A nanobody against a BamD-like protein from Phaeodactylibacter

How do you cover an oily patch of protein surface when charged groups sit right beside it? Burying hydrocarbon is favorable, but taking water away from a carboxylate is costly unless a partner replaces it. That is the problem posed by our target, an outer membrane lipoprotein BamD-like domain-containing protein from Phaeodactylibacter, whose largely helical site mixes aromatic and aliphatic side chains with acidic ones.

Here is the target: MKTLNILTFALAALIFTACGDPSRMADEDKPKDRLAEEILALEGTLKKQMDNPTIDTASAVSLIIKSDLFADRFQQDSLTPHFLFKSGAVARGIGQYEKAIDLWDRVVTVYPDFEKVPESLFFQGFTYDNDLENMPKAEEKYEAFLQQFPKHPIAKDAKMLLAVVQSGKSANEVVKEFQQNNQATE

And here is our starting binder, a nanobody of 126 residues: QVQLQESGGGLVMTGGSLRLSCAVSGRTVLSFVIAWFRQAPGKEREFVSGMNGFSGSTYSADSVKDRFTISRDKTKNTVYLQMNSLKPEDTAVYYCAAASSRNGVRSTSPERYSYWGQGTQVTVSS

Predicted structure:
């Protein structure tokens, strides 16, 4: 009888603890504004640590997971493409290259009018090129970027990067050819 | 293969200036964060100044930020360190180093850099 009362008392305490603290809720159950506040707080934390000698991988992983879930739960929210875009950069920063590309792919395909679609498309190509060394995919993304956004400020740099990917030449050879062609135009 | 080659070191009087060059080959400078490190005799290698080769954004150690400027010339695939108002304590071997660029990440730690030059000696005399 006393043992049963102790077990019942412990269960009640656990229930009260879980119900009373939104920060202890699973992310799947958090209200939209709470999840957004947590993502924004993590962005601020990582920004303050930008000059640190080591990466805060735990905060970076938490941001990526929460942003991914926010996009799944709240696809129509105005913050969603912003969270996807920034989490792509964070994912790349901690070596999750395929995850970064997937997050930016959601920006490009689901939010075609979002202001950072050009950058998202370019950074997919840049990550294929520099981190994954997947030259066919890098070429595909750089070409798509240049076709869709030929006047974007990044376009000149994207042309140079694409030329290196396509040619098999050294970067110095490609840079010299661009310099010679520009001098001829001028 | 990615290679880095420093040049421009030498002997200079206190208060003088030098410009170091880091020629990048194998890939475009746009692909890298490039940083200068230095090592004085008997000391640890220390961060001097760094640059995201794509964005052009820079960051520098507090001890040099008013005197040293990092820059790049994309058409020459080269990064520069302009060193002004040189002091005897700036005497060191200067290294350029490169890592894959990462959005929003800055690193002052040598272990974060994958490619290194052989170094160029800077000597500042009284």
């Amino acid at each position: 009888m006393k043992t049963l009362n102790i077990l019942t008392f412990a269960l009640a305490a656990l229930i009260f603890t879980a119900c009373g603290d939104p920060s202890r809720m699973a992310d799947e159950d958090k209200p939209k504004d709470r999840l957004a506040e947590e993502i924004l707080a993590l962005e601020g934390t990582l920004k303050k640590q930008m000059d640190n000698p080591t990466i805060d991988t735990a905060s970076a992983v938490s941001l990526i997971i929460k942003s991914d879930l926010f996009a799944d739960r709240f696809q129509q929210d105005s913050l969603t493409p912003h969270f996807l875009f920034k989490s792509g950069a964070v994912a790349r920063g901690i070596g999750q290259y395929e995850k970064a590309i997937d997050l930016w792919d959601r920006v490009v395909t689901v939010y075609p009018d979002f202001e950072k679609v050009p950058e998202s498309l370019f950074f997919q190509g840049f990550t294929y090129d520099n981190d994954l060394e997947n030259m066919p995919k890098a070429e595909e993304k750089y070409e798509a970027f240049l076709q869709q956004f030929p006047k974007h400020p990044i376009a000149k740099d994207a042309k140079m990067l694409l030329a290196v990917v396509q040619s098999g030449k050294s970067a110095n050879e490609v840079v010299k050819e661009f310099q010679q062609n520009n001098q001829a135009t001028e | 293969q990615v290679q880095l080659q420093e040049s421009g070191g030498g002997l200079v009087m206190t208060g003088g200036s030098l410009r170091l060059s880091c020629a990048v080959s194998g890939r475009t400078v746009l692909s890298f964060v490039i940083a200068w490190f230095r090592q004085a005799p008997g000391k640890e290698r220390e961060f001097v100044s760094g640059m995201n080769g794509f964005s052009g954004s820079t960051y520098s150690a507090d001890s040099v930020k008013d005197r040293f400027t990092i820059s790049r010339d994309k058409t020459k695939n080269t990064v520069y360190l302009q060193m002004n108002s040189l002091k005897p304590e700036d005497t060191a071997v200067y290294y350029c180093a490169a890592a894959s660029s990462r959005n929003g990440v800055r690193s002052t730690s040598p272990e974060r850099y994958s490619y290194w030059g052989q170094g160029t000696q800077v000597t500042v005399s009284s």

Residues are numbered sequentially along each chain, with no antibody scheme. All structures and binding effects here are computed, and none is measured.

At the outset, the nanobody's first binding loop, CDR1, lies by the target's Asn130 and Leu161. CDR2 meets a pair of target phenylalanines, and CDR3 reaches the target's Gly93 and Met50. At each step we compare a mutation with the best design so far, which we call the working design.

We begin in the binder's CDR2 with phenylalanine 54 to tyrosine. The original ring rests against the target's Phe122, Phe123 and Ile154. This mutation is expected to lower affinity for the target. The variant cannot be placed with confidence, so we have no new contacts to read, but a hydroxyl may be unwelcome among such nonpolar neighbors.

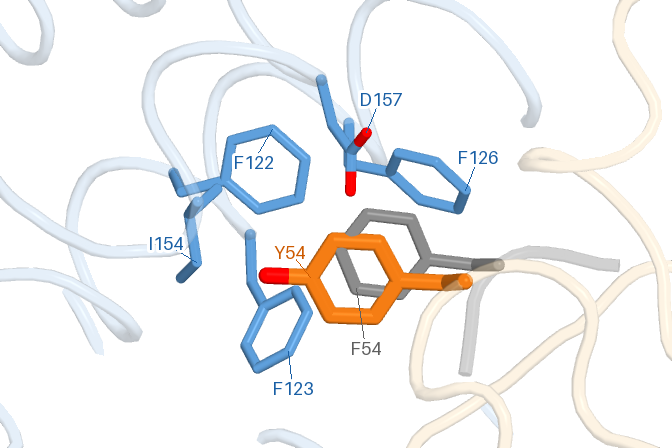
Phenylalanine 54 to tyrosine, with the old side chain gray, the new one orange, and target residues including Phe122, Phe123 and Ile154 blue. Here and below, any dashes link polar atoms that lie close in one sampled model; the text follows the consensus of the predictions, so the two can differ.

In CDR1, we change serine 31 to aspartate. The serine makes a hydrogen bond to the target's Asn130. Relative to the working design, the mutation is predicted to be detrimental to binding. No dependable pose emerges. Aspartate lacks the serine's donor hydroxyl and brings negative charge toward an already acidic surface, and either could matter.

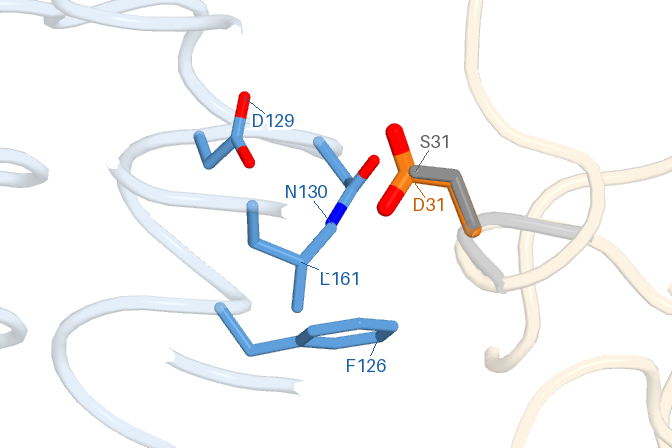
Serine 31 to aspartate, overlaid on the earlier pose beside target Asp129 and Asn130.

Over in CDR3, we take valine 105 to leucine. The valine only grazes the target's Met50 and Gly93. This variant is expected to bind about as well as the working design. The leucine reaches target Ile55, binder Thr75 meets target Gln179, and binder Arg27 trades its salt bridge to target Glu133 for one to Asp129 and a hydrogen bond to Asn130. These shifts apparently bring no net gain, and we keep valine.

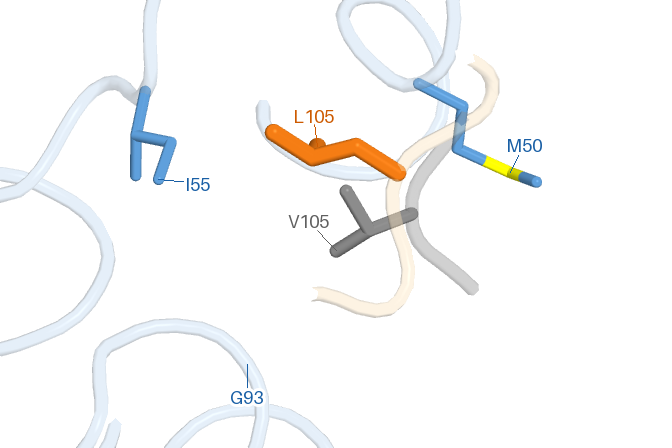
Valine 105 to leucine, with target Met50, Ile55 and Gly93.

Now consider phenylalanine 54 to lysine, replacing the binder's ring against target Phe122, Phe123 and Ile154. With lysine, the modelled complex seems more loosely bound. Its geometry is uncertain, but burying a charge among hydrophobic side chains would plausibly be expensive.

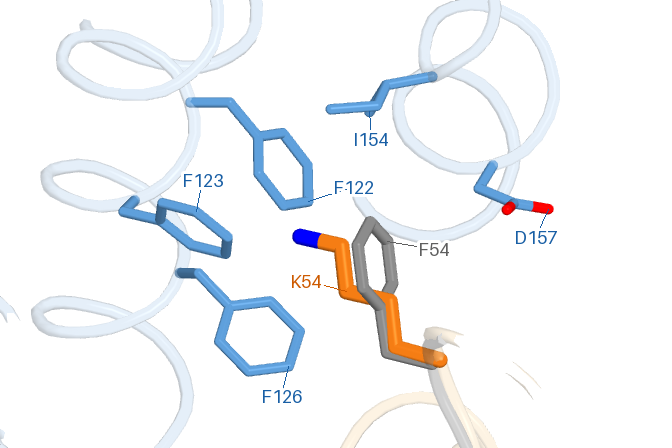
Phenylalanine 54 to lysine, overlaid on the earlier pose beside target Phe122, Phe123 and Ile154.

Next is leucine 30 to phenylalanine in CDR1, where the leucine lies against the target's Asp157 and Leu161. Versus the working design, this variant is predicted to bind worse. It finds no convincing placement, perhaps because a broad, rigid ring fits poorly where a branched chain sat.

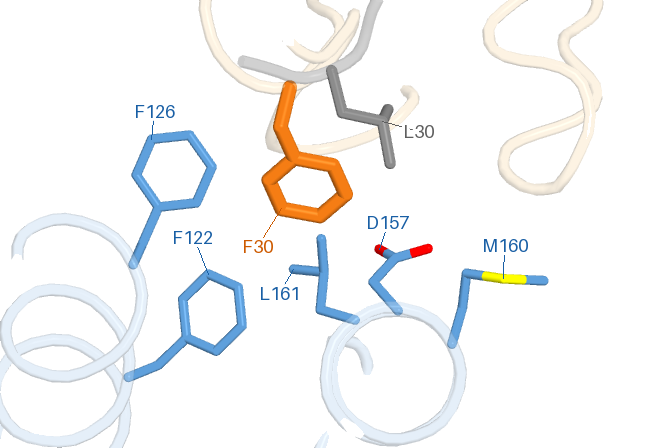
Leucine 30 to phenylalanine, with target Phe126, Asp157 and Leu161.

At the same binder position we try leucine 30 to lysine, again replacing the contact with target Asp157 and Leu161. With lysine in place, we expect the target to be engaged less well than by the working design. You might imagine a salt bridge to Asp157, but no reliable pose supports one. Leucine's nonpolar contact may be worth more.

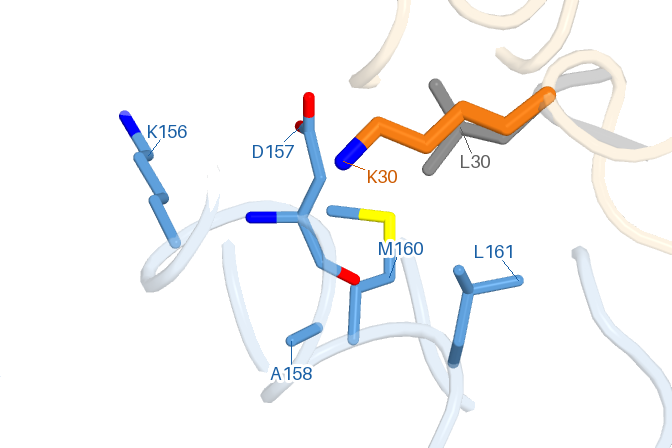
Leucine 30 to lysine, overlaid on the earlier pose beside target Asp157 and Leu161.

Back in CDR2, phenylalanine 54 to tryptophan enlarges the ring that meets target Phe122, Phe123 and Ile154. The mutation is expected to reduce affinity. The binder's position is left unresolved, and one reading is that the indole is too bulky for this patch.

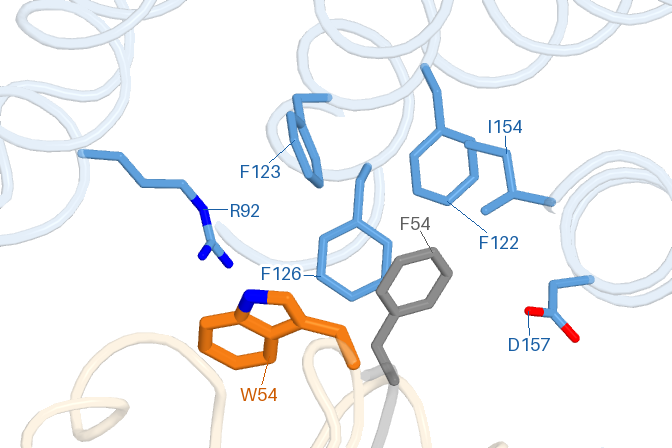
Phenylalanine 54 to tryptophan, with target Phe122, Phe123 and Phe126.

In CDR3, we change glycine 104 to leucine. The glycine makes only glancing contact with target Met50. Relative to the working design, this is predicted to be beneficial for binding. The leucine settles against the target's Ile55, Val90 and Gly93, while binder Arg27 gains a salt bridge to target Asp129. Probably the new side chain covers hydrophobic surface that glycine cannot reach. We carry Leu104 forward.

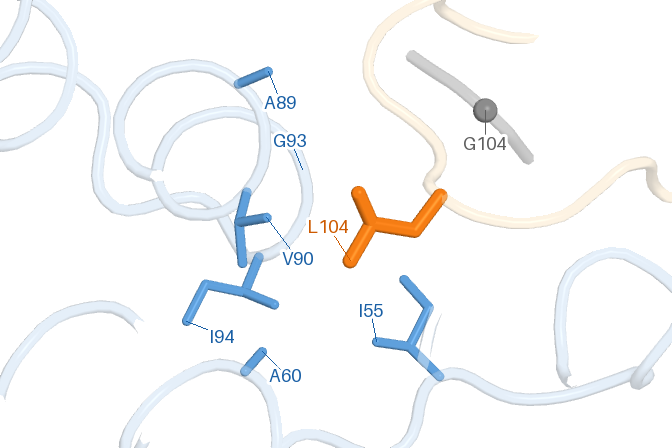
Glycine 104 to leucine, with the old binder overlaid on the new pose beside target Ile55, Val90 and Gly93.

Further along CDR3 comes threonine 108 to valine. The threonine has no persistent contact with the target. The variant is predicted to bind more avidly than the working design. Valine has no persistent contact either, so the contacts do not explain the gain. Val108 joins Leu104 in the working design.

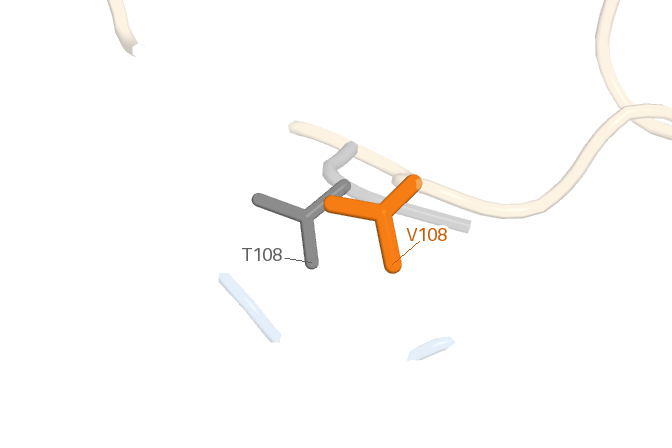
Threonine 108 to valine, with no target residue near enough to draw.

We now take the binder's leucine 104 to methionine. The leucine touches target Ile55, Val90 and Gly93. With methionine, the computed complex seems less tightly bound. The new side chain merely brushes target Met50, and binder Asn77 loses a contact with target Val175. Methionine is also hydrophobic, which suggests that shape matters here.

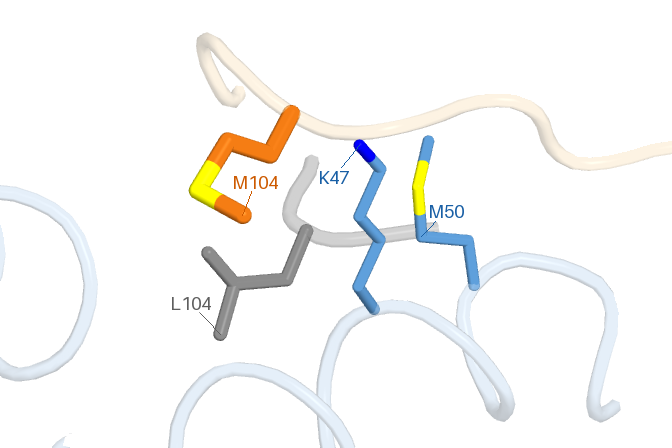
Leucine 104 to methionine, with the old binder overlaid on the new pose beside target Lys47 and Met50.

With CDR3 altered, we revisit phenylalanine 54 to tyrosine. The binder's ring still sits on target Phe122, Phe123 and Ile154. Versus the working design, the variant is predicted to bind far worse. Again there is no trustworthy pose, and the hydroxyl's added size and polarity remain plausible causes.

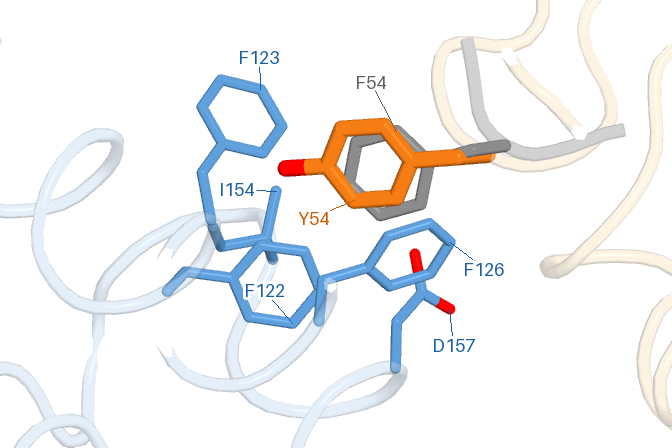
Phenylalanine 54 to tyrosine, with target Phe122, Phe123 and Ile154.

Then comes leucine 30 to asparagine, at the binder's contact with target Asp157 and Leu161. With asparagine in place, predicted engagement is far poorer than for the working design. We get no clear arrangement to inspect. Since asparagine is roughly leucine's shape but polar, this and the earlier substitutions suggest a need for both modest size and nonpolar character.

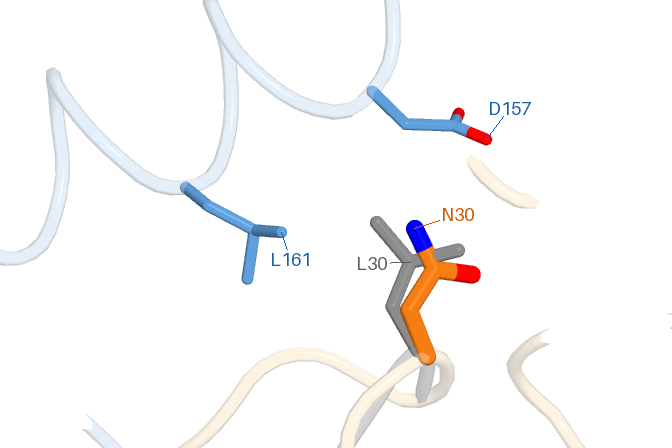
Leucine 30 to asparagine, overlaid on the earlier pose beside target Asp157 and Leu161.

Leucine 104 to tyrosine puts a ring where the binder meets target Ile55, Val90 and Gly93. This mutation is expected to lower affinity. Tyrosine retains only the contact with Val90. Binder Ser101 gains a backbone hydrogen bond to target Arg92, while binder Arg102 stops leaning on that residue. A flat ring probably follows this surface less closely than leucine does.

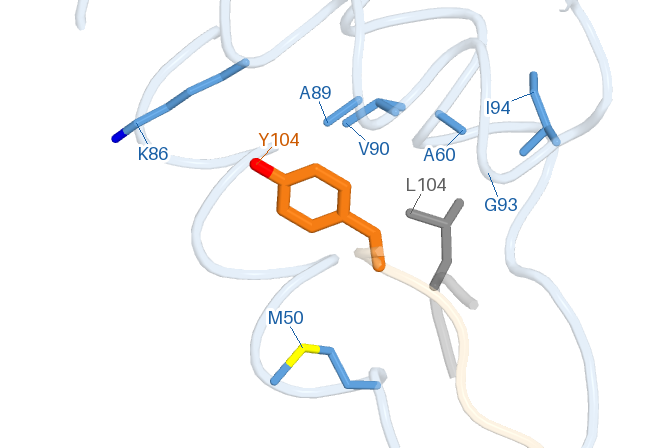
Leucine 104 to tyrosine, with target Ala89, Val90 and Gly93.

We return to serine 31 to aspartate, with the binder's serine still hydrogen bonded to target Asn130. Relative to the working design, this is expected to be very detrimental to binding. The pose is again uncertain, and the lost donor or the added charge could be responsible.

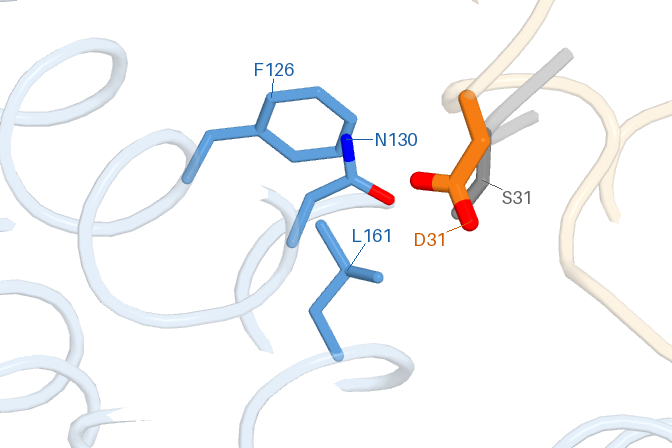
Serine 31 to aspartate, with target Phe126, Asn130 and Leu161.

Our next step is leucine 104 to glutamate, changing the binder side chain that covers target Ile55, Val90 and Gly93. The variant is predicted to bind less avidly than the working design. Glutamate just skims target Met50, and its neighbors let go too: binder Arg102 loses a hydrogen bond to target Tyr97, Val105 its contact with target Ile55, and Arg106 its backbone hydrogen bond to target Met50. Presumably the carboxylate resists burial and unsettles the loop.

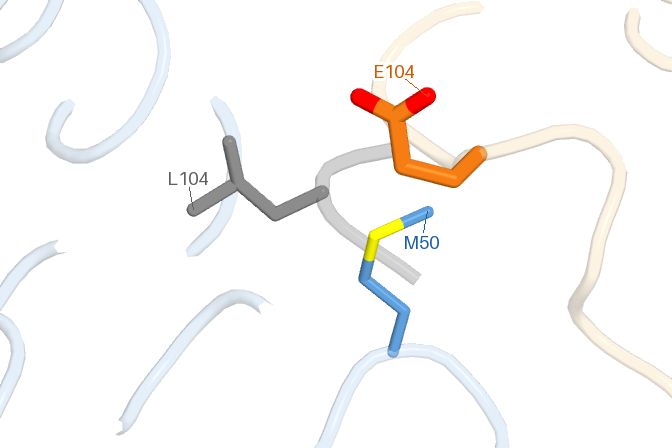
Leucine 104 to glutamate, with the old binder overlaid on the new pose beside target Met50.

In CDR2, we change phenylalanine 54 to leucine, replacing the ring against target Phe122, Phe123 and Ile154. With leucine, the modelled complex seems more tightly bound. The new side chain keeps target Phe122 and Phe123 and exchanges Ile154 for Phe126. A compact, wholly nonpolar group may nestle among these rings more easily than the larger or more polar ones tried. We carry Leu54 forward.

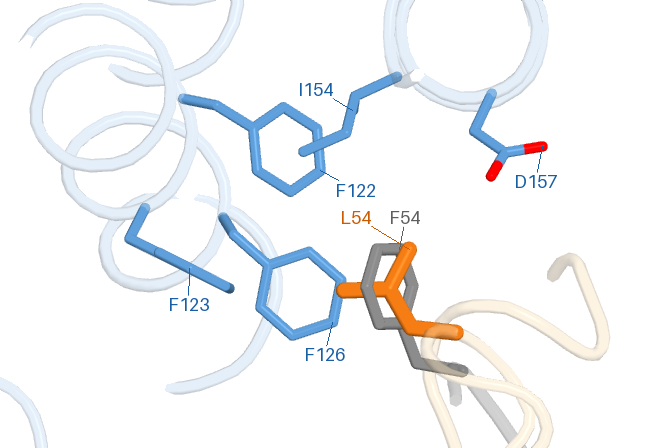
Phenylalanine 54 to leucine, with target Phe122, Phe123, Phe126 and Ile154.

On this background we repeat leucine 104 to glutamate, at the binder's contact with target Ile55, Val90 and Gly93. Versus the working design, it is predicted to bind far worse. Glutamate scarcely reaches target Met50, binder Val105 parts from target Ile55, and binder Arg106 loses its backbone hydrogen bond to target Met50. Charge again appears ill suited to this patch, and Leu104 stays.

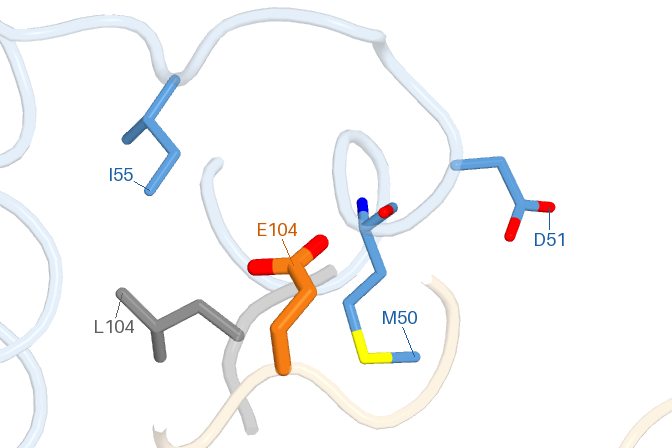
Leucine 104 to glutamate, with the old binder overlaid on the new pose beside target Met50, Asp51 and Ile55.

The best design overall thus combines phenylalanine 54 to leucine, glycine 104 to leucine and threonine 108 to valine. It is predicted to bind far better than the starting nanobody, although confidence in its modelled interface is only moderate.

Here is its sequence: QVQLQESGGGLVMTGGSLRLSCAVSGRTVLSFVIAWFRQAPGKEREFVSGMNGLSGSTYSADSVKDRFTISRDKTKNTVYLQMNSLKPEDTAVYYCAAASSRNLVRSVSPERYSYWGQGTQVTVSS

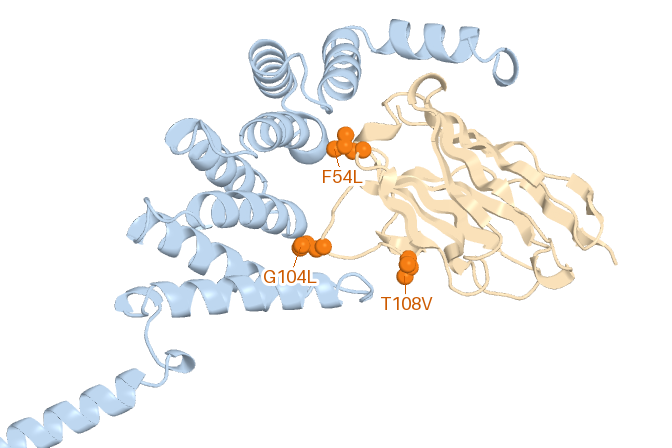
The whole final complex, with the target pale blue, the binder pale orange, and the mutated side chains Leu54, Leu104 and Val108 as orange spheres.

So what does this target want from a binder? The predictions favor leucine at three places: position 54 against the target's Phe122, Phe123 and Phe126, position 104 against its Ile55, Val90 and Gly93, and position 30 against its Asp157 and Leu161. They also favor serine over aspartate at binder position 31, facing target Asn130, and valine over threonine at 108, for reasons the contacts leave open.

Around these lie polar contacts whose individual worth is untested. In the final model, binder Arg27, Lys74 and Arg106 form salt bridges with target Asp129, Asp157 and Asp51, respectively, and CDR3 makes hydrogen bonds to target Met50, Arg92 and Tyr97.

At binder positions 30, 54 and 104, the predictions argue against the aromatic and charged side chains tried, and also against asparagine at 30 and methionine at 104. They favor compact, branched hydrocarbon on the oily patches, with hydrogen bonds and positive charges left in place to meet the polar groups alongside.